The problem at this site is to bind a largely polar surface with only scattered hydrophobic footholds. Acidic side chains cluster at one end, amides and basic groups line the helices at the other, and a few isoleucines and a methionine lie among them. The target is an LPP20 family lipoprotein from Candidatus Lambdaproteobacteria bacterium, and the binder is a 63-residue minibinder with two helices.

Target sequence: MKKLIIILGISLALSACGKSPAVKTGSEISDTPEWVQTMGLYKKGEGAIGSSPKSGLGSQVQREDATLSARNALAQNIDIKVQSAISQTRQRLIEQGIAGASELGTLQTQNAARGMVNQRLKNSRPIKQWKDPESEELYVWVTIEQVDLDRMAGDVHGKIIRKQLKEAGEQHKETIRDTFNEEFEKQFSR

Starting binder: QFKPFSKEERREFRRGLRAIRQDYYAALARIGDNDIEERARAFKKHQRANAELRQEFLRRKRQ

Structure prediction before any mutation:
């Protein structure tokens, strides 16, 4: 918390100075876009960047490659957060004595959640691109909106976690939803 | 008082960003998809490295 506040305060203080010359809003370090600097941070949901070098097959191939790179990066980052939320949910449900909670640590559960995440990420879209003027490497920013993250959370706890817990999943559905949503929100908090 | 970054300083910053990304994906490739705790640690380390690089360059600008 203090580290996040310090980082935000430094950024806000530099912006608040109003005398940060030659720098556009949101870029404190020259002409590199802020979304490149933050590795694709997106405040309205989740984001990632990808890149591709100049292609001998033309700029359209380069754009397609950079977009695929960004989509893959987004998928990896979201999967990491979702798996962490499931792992923490598993721990809390075990502590509460909910039958079958250990099933949330299986490879089957991990793979099912990964599949659900990937299905939802087909809604991701490129929203900006920037070409490095020296290397001609193309960067693409791919994002997913908060509404899609919220739906993903519902799918994970409702279709994966509750299903793996069988009868206990129905018996404790509100506890499972609330616990997972809390852990999910922690992972995606900015 | 702030000063603009030189062309070489901007190159250095961009190289740093690229190195952090490359290190992160190399780490994920070594860790594997099912080591949830190590993947999460790699992700947090990557975020921290990115924040530290940006802070370093912002400190230089304050000279």
């Amino acid at each position: 918390m203090k580290k996040l506040i310090i980082i935000l305060g430094i950024s806000l203080a530099l912006s608040a100075c109003g005398k940060s010359p030659a720098v556009k809003t949101g870029s404190e370090i020259s002409d590199t876009p802020e979304w490149v600097q933050t590795m694709g941070l997106y405040k309205k949901g989740e984001g990632a960047i990808g890149s591709s070098p100049k292609s001998g097959l033309g700029s359209q191939v380069q754009r397609e490659d950079a977009t695929l790179s960004a989509r893959n990066a987004l998928a990896q980052n979201i999967d990491i957060k979702v798996q962490s939320a499931i792992s923490q949910t598993r721990q809390r449900l075990i502590e509460q004595g909910i039958a079958g909670a250990s099933e949330l640590g299986t490879l089957q559960t991990q793979n099912a959640a990964r599949g659900m995440v990937n299905q939802r990420l087909k809604n991701s879209r490129p929203i900006k691109q920037w070409k490095d003027p020296e290397s001609e490497e193309l960067y693409v920013w791919v994002t997913i909106e908060q509404v899609d993250l919220d739906r993903m959370a519902g799918d994970v706890h409702g279709k994966i976690i509750r299903k793996q817990l069988k009868e206990a999943g129905e018996q404790h559905k509100e506890t499972i939803r609330d616990t997972f949503n809390e852990e999910f929100e922690k992972q995606f908090s900015r | 008082q702030f000063k603009p970054f030189s062309k070489e300083e901007r190159r250095e910053f961009r190289r740093g960003l690229r190195a952090i990304r490359q290190d992160y994906y190399a780490a994920l490739a070594r860790i594997g998809d099912n080591d949830i705790e190590e993947r999460a640690r790699a992700f947090k380390k990557h975020q921290r490295a990115n924040a530290e690089l940006r802070q370093e360059f912002l400190r230089r600008k304050r000279q």

All structures and binding outcomes here are predictions from modeled interfaces, not measurements. Each step makes one or more swaps in the binder and is compared with the parent sequence, the best design up to that point.

If we introduce Gln47Met, the prediction is looser binding. Neither side chain at this position in the second helix keeps steady contact with the target, so the contacts do not explain the loss. The starting design remains the parent sequence.

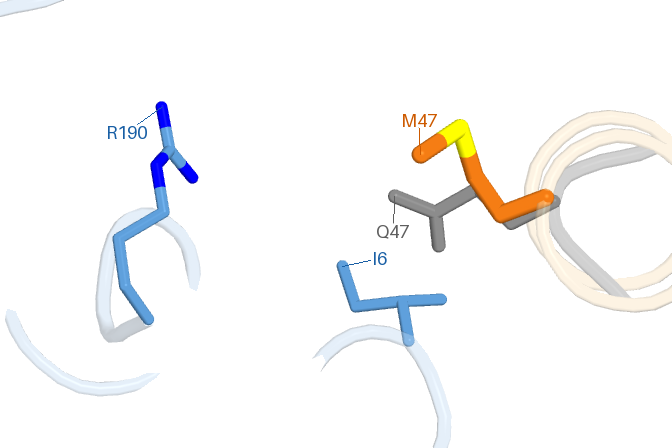
Gln47Met near target Ile6 and Arg190, with the old side chain gray, the new one orange and target residues blue. Throughout, dashed lines are the polar contacts of just the one model drawn; some don't hold up in repeat predictions, and the text doesn't count them.

Ala40Asp is a large predicted loss for binding. The alanine, in the second helix, just grazes target Ile80 and Ser84, and with aspartate the complex can no longer be modeled reliably. A charged group is probably hard to accommodate so close to the isoleucine. Alanine stays.

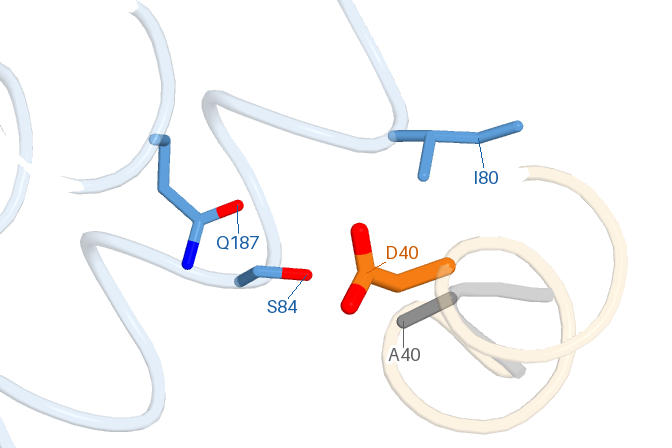
Ala40Asp overlaid on the parent's pose, with target Ile80, Ser84 and Gln187.

Phe5Leu is predicted to be favorable for binding. Both residues rest against target Ile29 from the binder's N-terminal loop, and the only contact change is that binder Arg14 stops pressing against target Asp132. Leucine may fit the isoleucine more comfortably than a rigid ring, though the contacts show no clear cause. This variant becomes the parent sequence.

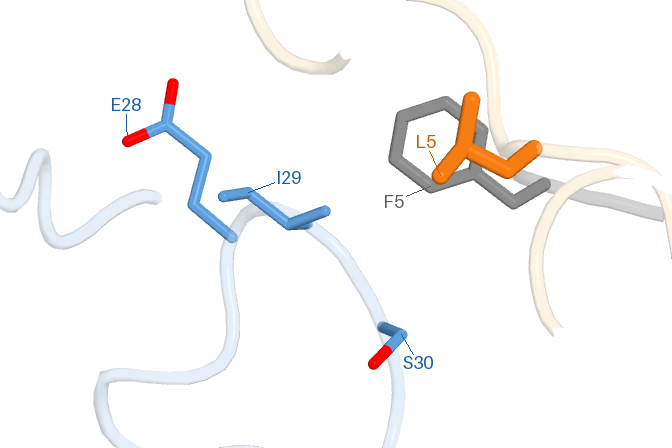
Phe5Leu with target Glu28, Ile29 and Ser30.

With Arg11Tyr/Arg48Trp, the binder is expected to underperform the parent sequence. In the first helix, Tyr11 still lies against target Glu134 but cannot make the arginine's salt bridge. Position 48 has no lasting target contact before or after. The missing charge pair is a plausible cause, although the tryptophan may contribute, and neither swap is kept.

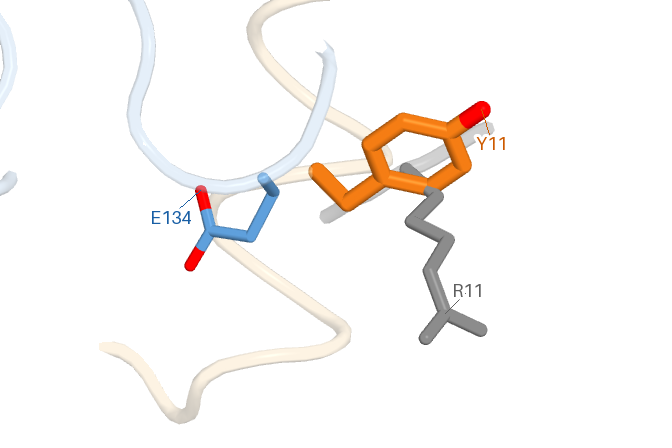
Arg11Tyr with target Glu134.

If we introduce Arg21Gln/Phe57Trp, we expect much looser binding. Arg21, in the first helix, lies across target Met39 and Ile49 and hydrogen-bonds to Ser51, while binder Phe57 only brushes target Ile29. The variant has no dependable bound structure. Glutamine may be too short to do both of the arginine's jobs, but the larger ring at 57 could also be responsible. Both swaps are dropped.

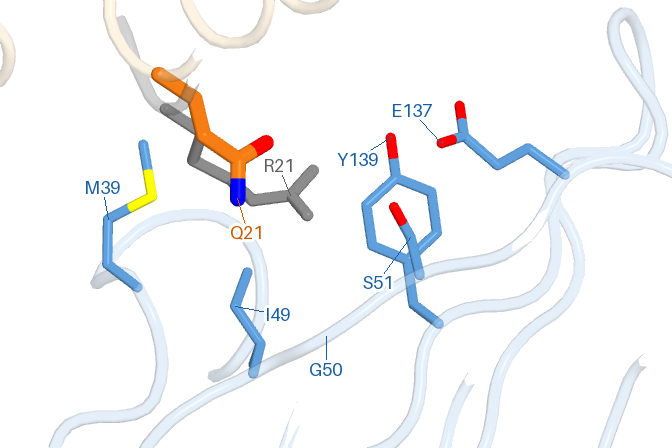
Arg21Gln overlaid on the parent's pose, with target residues including Met39, Ile49 and Ser51.

Arg10Asn/Phe43Tyr is a predicted gain for binding. Where Arg10 leaned on target Ser30, the asparagine hydrogen-bonds to it and touches Asp31. Tyr43 keeps the ring's contacts with target Asn77, Ile80 and Lys81 and adds a hydrogen bond to that lysine.

The binder's N-terminal loop also settles in: Phe2 reaches target Ile29, and Leu5 forms a backbone-to-backbone hydrogen bond with it and touches Ser30. Meanwhile, binder Phe13 and Arg54 leave target Ile29, and binder Leu17 leaves target Met39. Both new side chains seem suited to their polar neighbors, but their contributions cannot be separated. The pair joins Leu5 in the parent sequence.

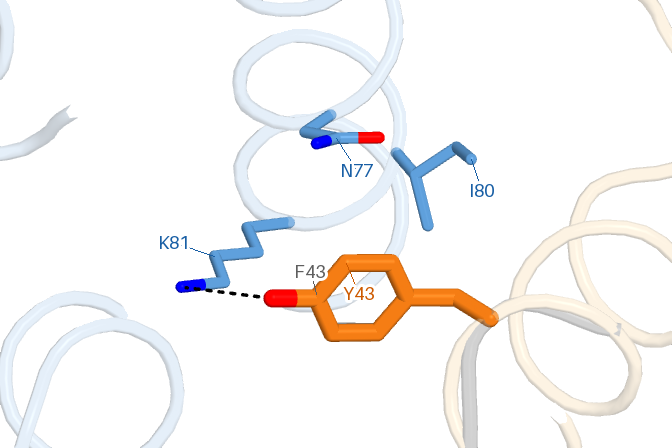
Phe43Tyr with target Asn77, Ile80 and Lys81.

Lys3Gln is modeled as neutral for binding. Either residue only skims target Ile29 from the N-terminal loop, suggesting that the charge here matters little. Binder Leu17 regains target Met39 without evident benefit, and the parent sequence is unchanged.

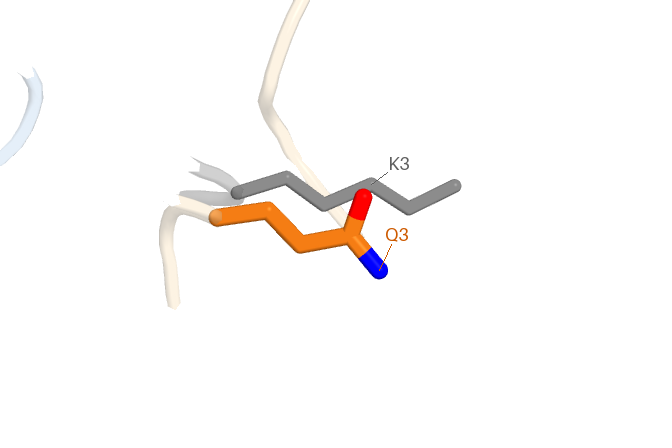
Lys3Gln, with no target residue close enough to be drawn.

With Ile36Gln/Asn50Trp, the binder is predicted to perform like the parent sequence. In the second helix, Gln36 keeps the isoleucine's contacts with target Gln83 and Gln110 and adds a hydrogen bond to the latter. Trp50 gives up a hydrogen bond to the backbone of target Gln37, lying instead against Thr38 as well as Met39. Binder Arg54 now hydrogen-bonds to target Gln37, and binder Leu17 returns to Met39. Gains and losses may cancel, and the pair is not adopted.

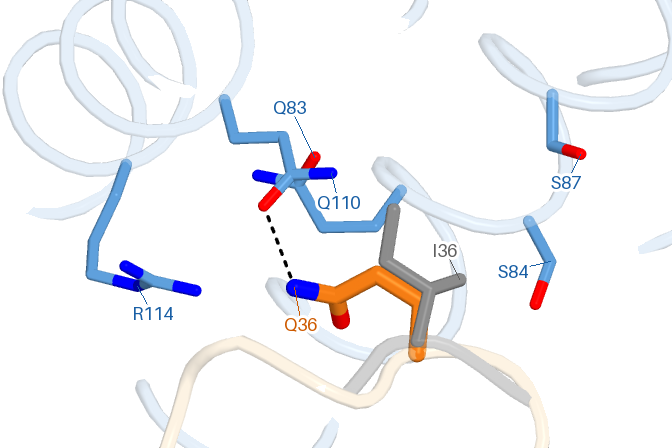
Ile36Gln with target Gln83, Ser84, Ser87, Gln110 and Arg114.

If we introduce Ala51Gln, modeled binding holds steady. Neither residue engages the target consistently from this spot in the second helix, so the added amide apparently has nothing to pair with. Alanine is retained.

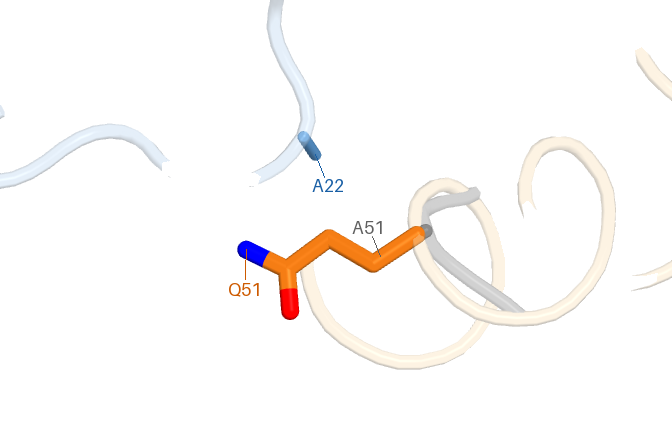
Ala51Gln with target Ala22.

Lys7Leu/Asp33Ser is computed to be binding-neutral. In the first helix, Leu7 makes fainter contact with target Glu134 than lysine did. In the loop between the helices, Ser33 stops nestling against target Arg114 but keeps the hydrogen bond to it, which comes from the binder's backbone and so needs no particular side chain. Binder Leu17 again reaches target Met39. Neither charge appears essential, and the parent sequence stands.

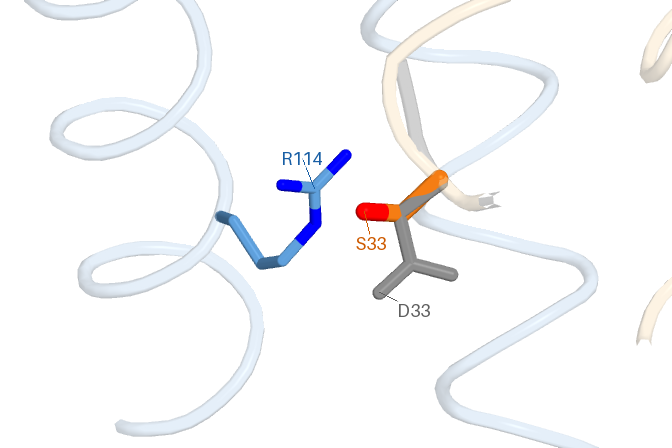
Asp33Ser with target Arg114.

Asn10Tyr/Ile36Pro is predicted to be strongly unfavorable for binding. It removes the asparagine bonded to target Ser30 and the isoleucine lying against target Gln83 and Gln110, and no credible complex emerges. The ring could crowd the target loop, while proline, lacking a backbone NH, could disturb the second helix. Either might suffice, and both are discarded.

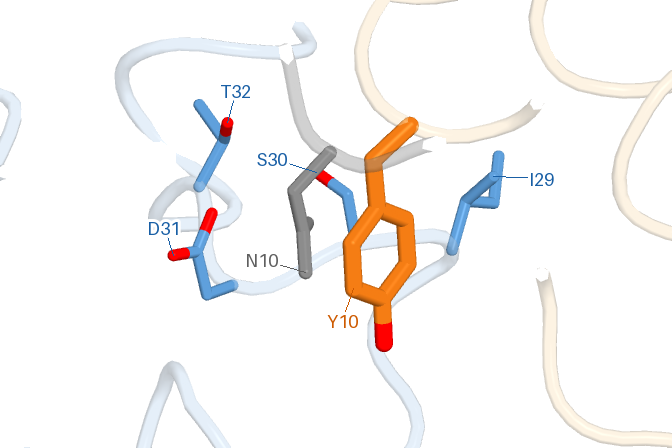
Asn10Tyr overlaid on the parent's pose, with target Ile29, Ser30, Asp31 and Thr32.

With Arg14Ile/Ile20Tyr, the binder is expected to fall far short of the parent sequence. From the first helix, Arg14 forms salt bridges with target Asp31 and Asp132, hydrogen-bonds to Thr32 and lies against Trp130. Isoleucine keeps only a nonpolar contact with Thr32. Tyr20 loses the hold that Ile20 had on target Met39.

The binder shifts, and its Phe2 and Leu5 come away from target Ile29, although its Asn10 gains a hydrogen bond to target Thr32. Taking a positive charge out of an acidic cluster is probably costly, but the tyrosine may share the blame. Neither swap goes forward.

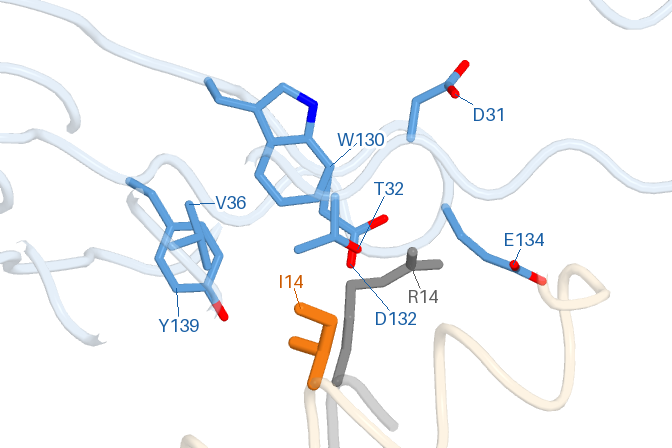
Arg14Ile with target residues including Asp31, Thr32, Trp130 and Asp132.

If we introduce Asn10Phe, the model predicts much looser binding. Phenylalanine cannot reproduce the side-chain hydrogen bond to target Ser30, and the binder's placement becomes uncertain. The earlier arginine also lacked that bond yet docked, so the likelier problem is a rigid ring beside target Ser30 and Asp31. That would fit the tyrosine variant too. Asn10 stays.

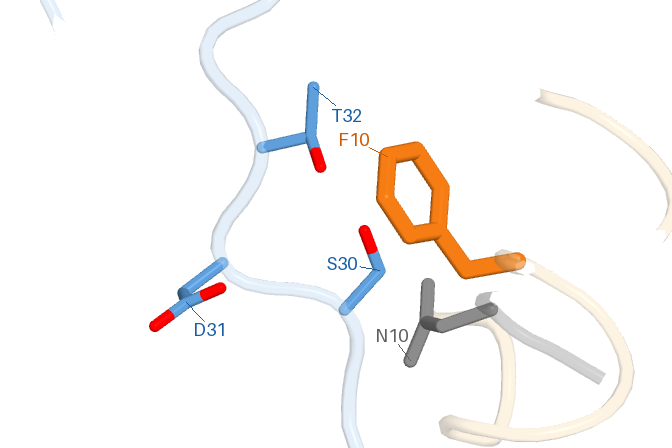
Asn10Phe with target Ser30, Asp31 and Thr32.

Arg18Tyr is binding-neutral in the model. The first helix trades a salt bridge with target Glu137 for glancing contacts with Ser51, Glu137 and Tyr139. This bridge may contribute little, or the ring may just make up for it. The parent sequence keeps its arginine.

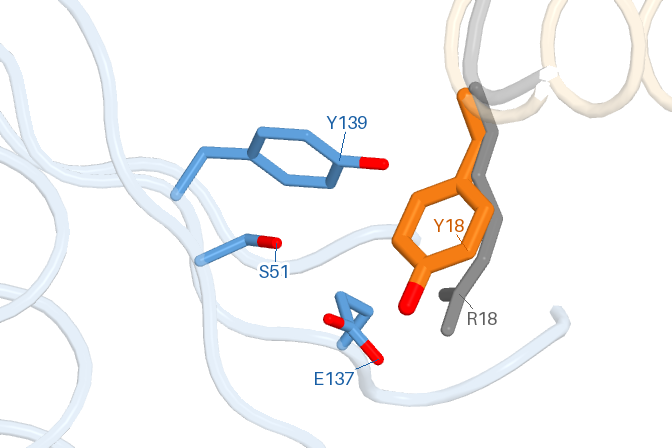
Arg18Tyr with target Ser51, Glu137 and Tyr139.

Arg14Ala/Leu17Met is predicted to be unfavorable for binding. Alanine replaces the arginine's whole network with a faint touch on target Asp132. Met17, a turn along the helix, extends the leucine's contact with target Gln37 to Val36 and Met39. Binder Leu5 loses its backbone bond to target Ile29, and binder Arg21 leaves target Ile49. Both variants lacking Arg14 fare worse, which suggests that it matters, though neither changes it alone. The pair is set aside.

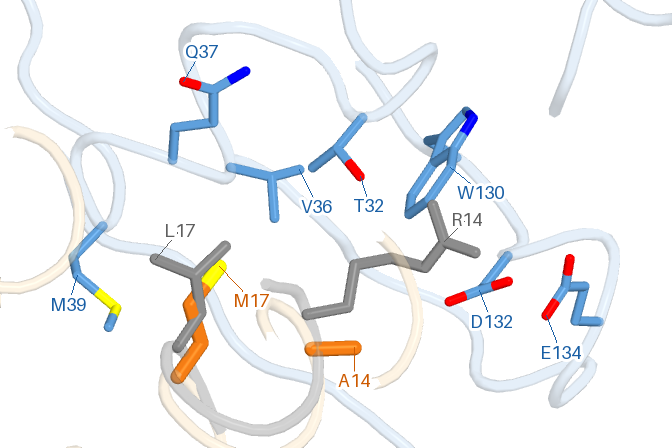
Arg14Ala/Leu17Met with target residues including Thr32, Val36, Gln37, Met39 and Asp132.

With Lys3Val/Tyr43Arg, the binder is predicted to underperform the parent sequence by a wide margin. Lys3 has only a marginal contact with target Ile29, whereas Tyr43 covers target Asn77, Ile80 and Lys81. The variant gives no trustworthy binding mode. Since position 3 accepted glutamine, suspicion falls mainly on Arg43, which removes the ring and brings positive charge toward target Lys81, though valine is untested alone. Neither is kept.

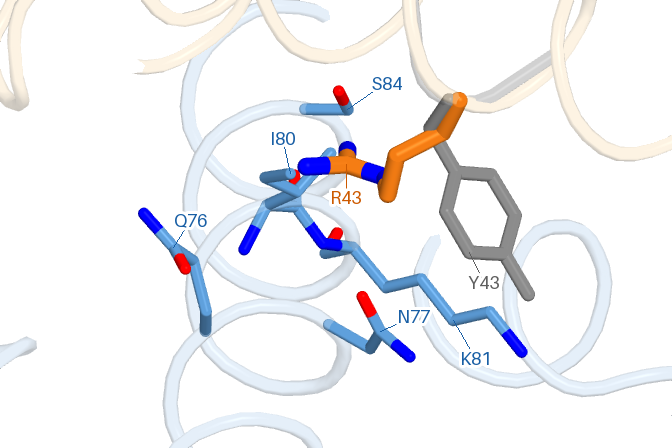
Tyr43Arg overlaid on the parent's pose, with target residues including Asn77, Ile80 and Lys81.

If we introduce Leu5Ile/Arg39Glu, predicted binding is much looser. Ile5 still touches target Ile29 and Ser30 but loses the backbone hydrogen bond, perhaps because branching near the backbone alters the loop. Glu39, in the second helix, stays against target Ile80 but replaces the salt bridge to Asp79 with a likely repulsion. Removing the like-charge pairing with target Arg114 does not rescue the variant. Binder Phe2 and Asp33 also lose their links to target Ile29 and Arg114, respectively, while binder Asn10 gains a hydrogen bond to target Asp31. The loss cannot be assigned to one swap, and both are dropped.

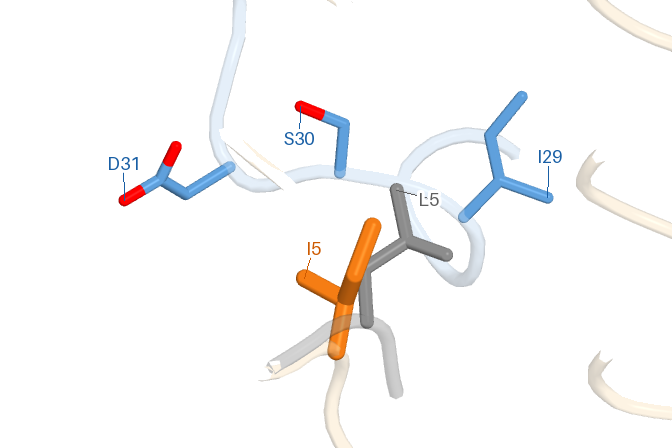
Leu5Ile with target Ile29, Ser30 and Asp31.

The best design overall carries Phe5Leu/Arg10Asn/Phe43Tyr. It is predicted to bind far better than the starting design, with a confidently modeled interface.

Final binder: QFKPLSKEENREFRRGLRAIRQDYYAALARIGDNDIEERARAYKKHQRANAELRQEFLRRKRQ

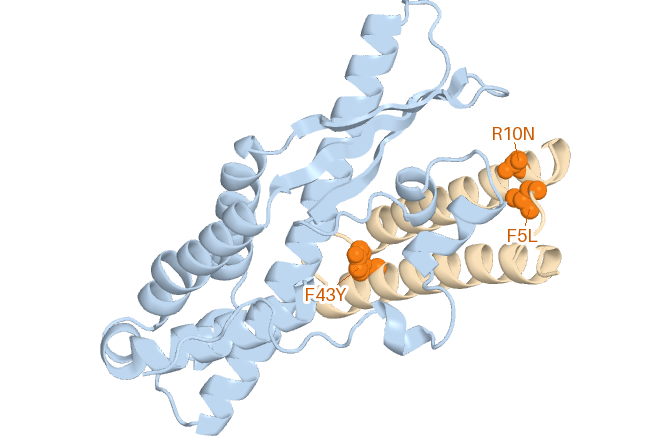
The final complex, with the target pale blue, the binder pale orange and the side chains that differ from the start as orange spheres.

The predictions favor a binder that follows the target's Ile29 to Asp31 stretch closely, with leucine at position 5 and a small polar side chain such as asparagine at 10. They favor arginine at 14, facing target Asp31 and Asp132, and at 11, facing Glu134. In the middle, they support keeping binder Ile20 and Arg21 over target Met39. Against the target's helices, they favor an aromatic ring at 43, with tyrosine able to bond to Lys81, a small residue at 40, and arginine at 39 opposite Asp79. Apart from the results at 5, 10 and 40, these preferences rest on paired swaps.

Binder positions 3, 7, 18, 33, 36, 50 and 51 accept the neutral replacements described with little predicted change, some only tested in pairs. The clearest things to avoid are an aromatic ring at 10 and aspartate at 40, with methionine at 47 a smaller, unexplained liability. More tentatively, the predictions argue against proline at 36, arginine at 43 and glutamate at 39.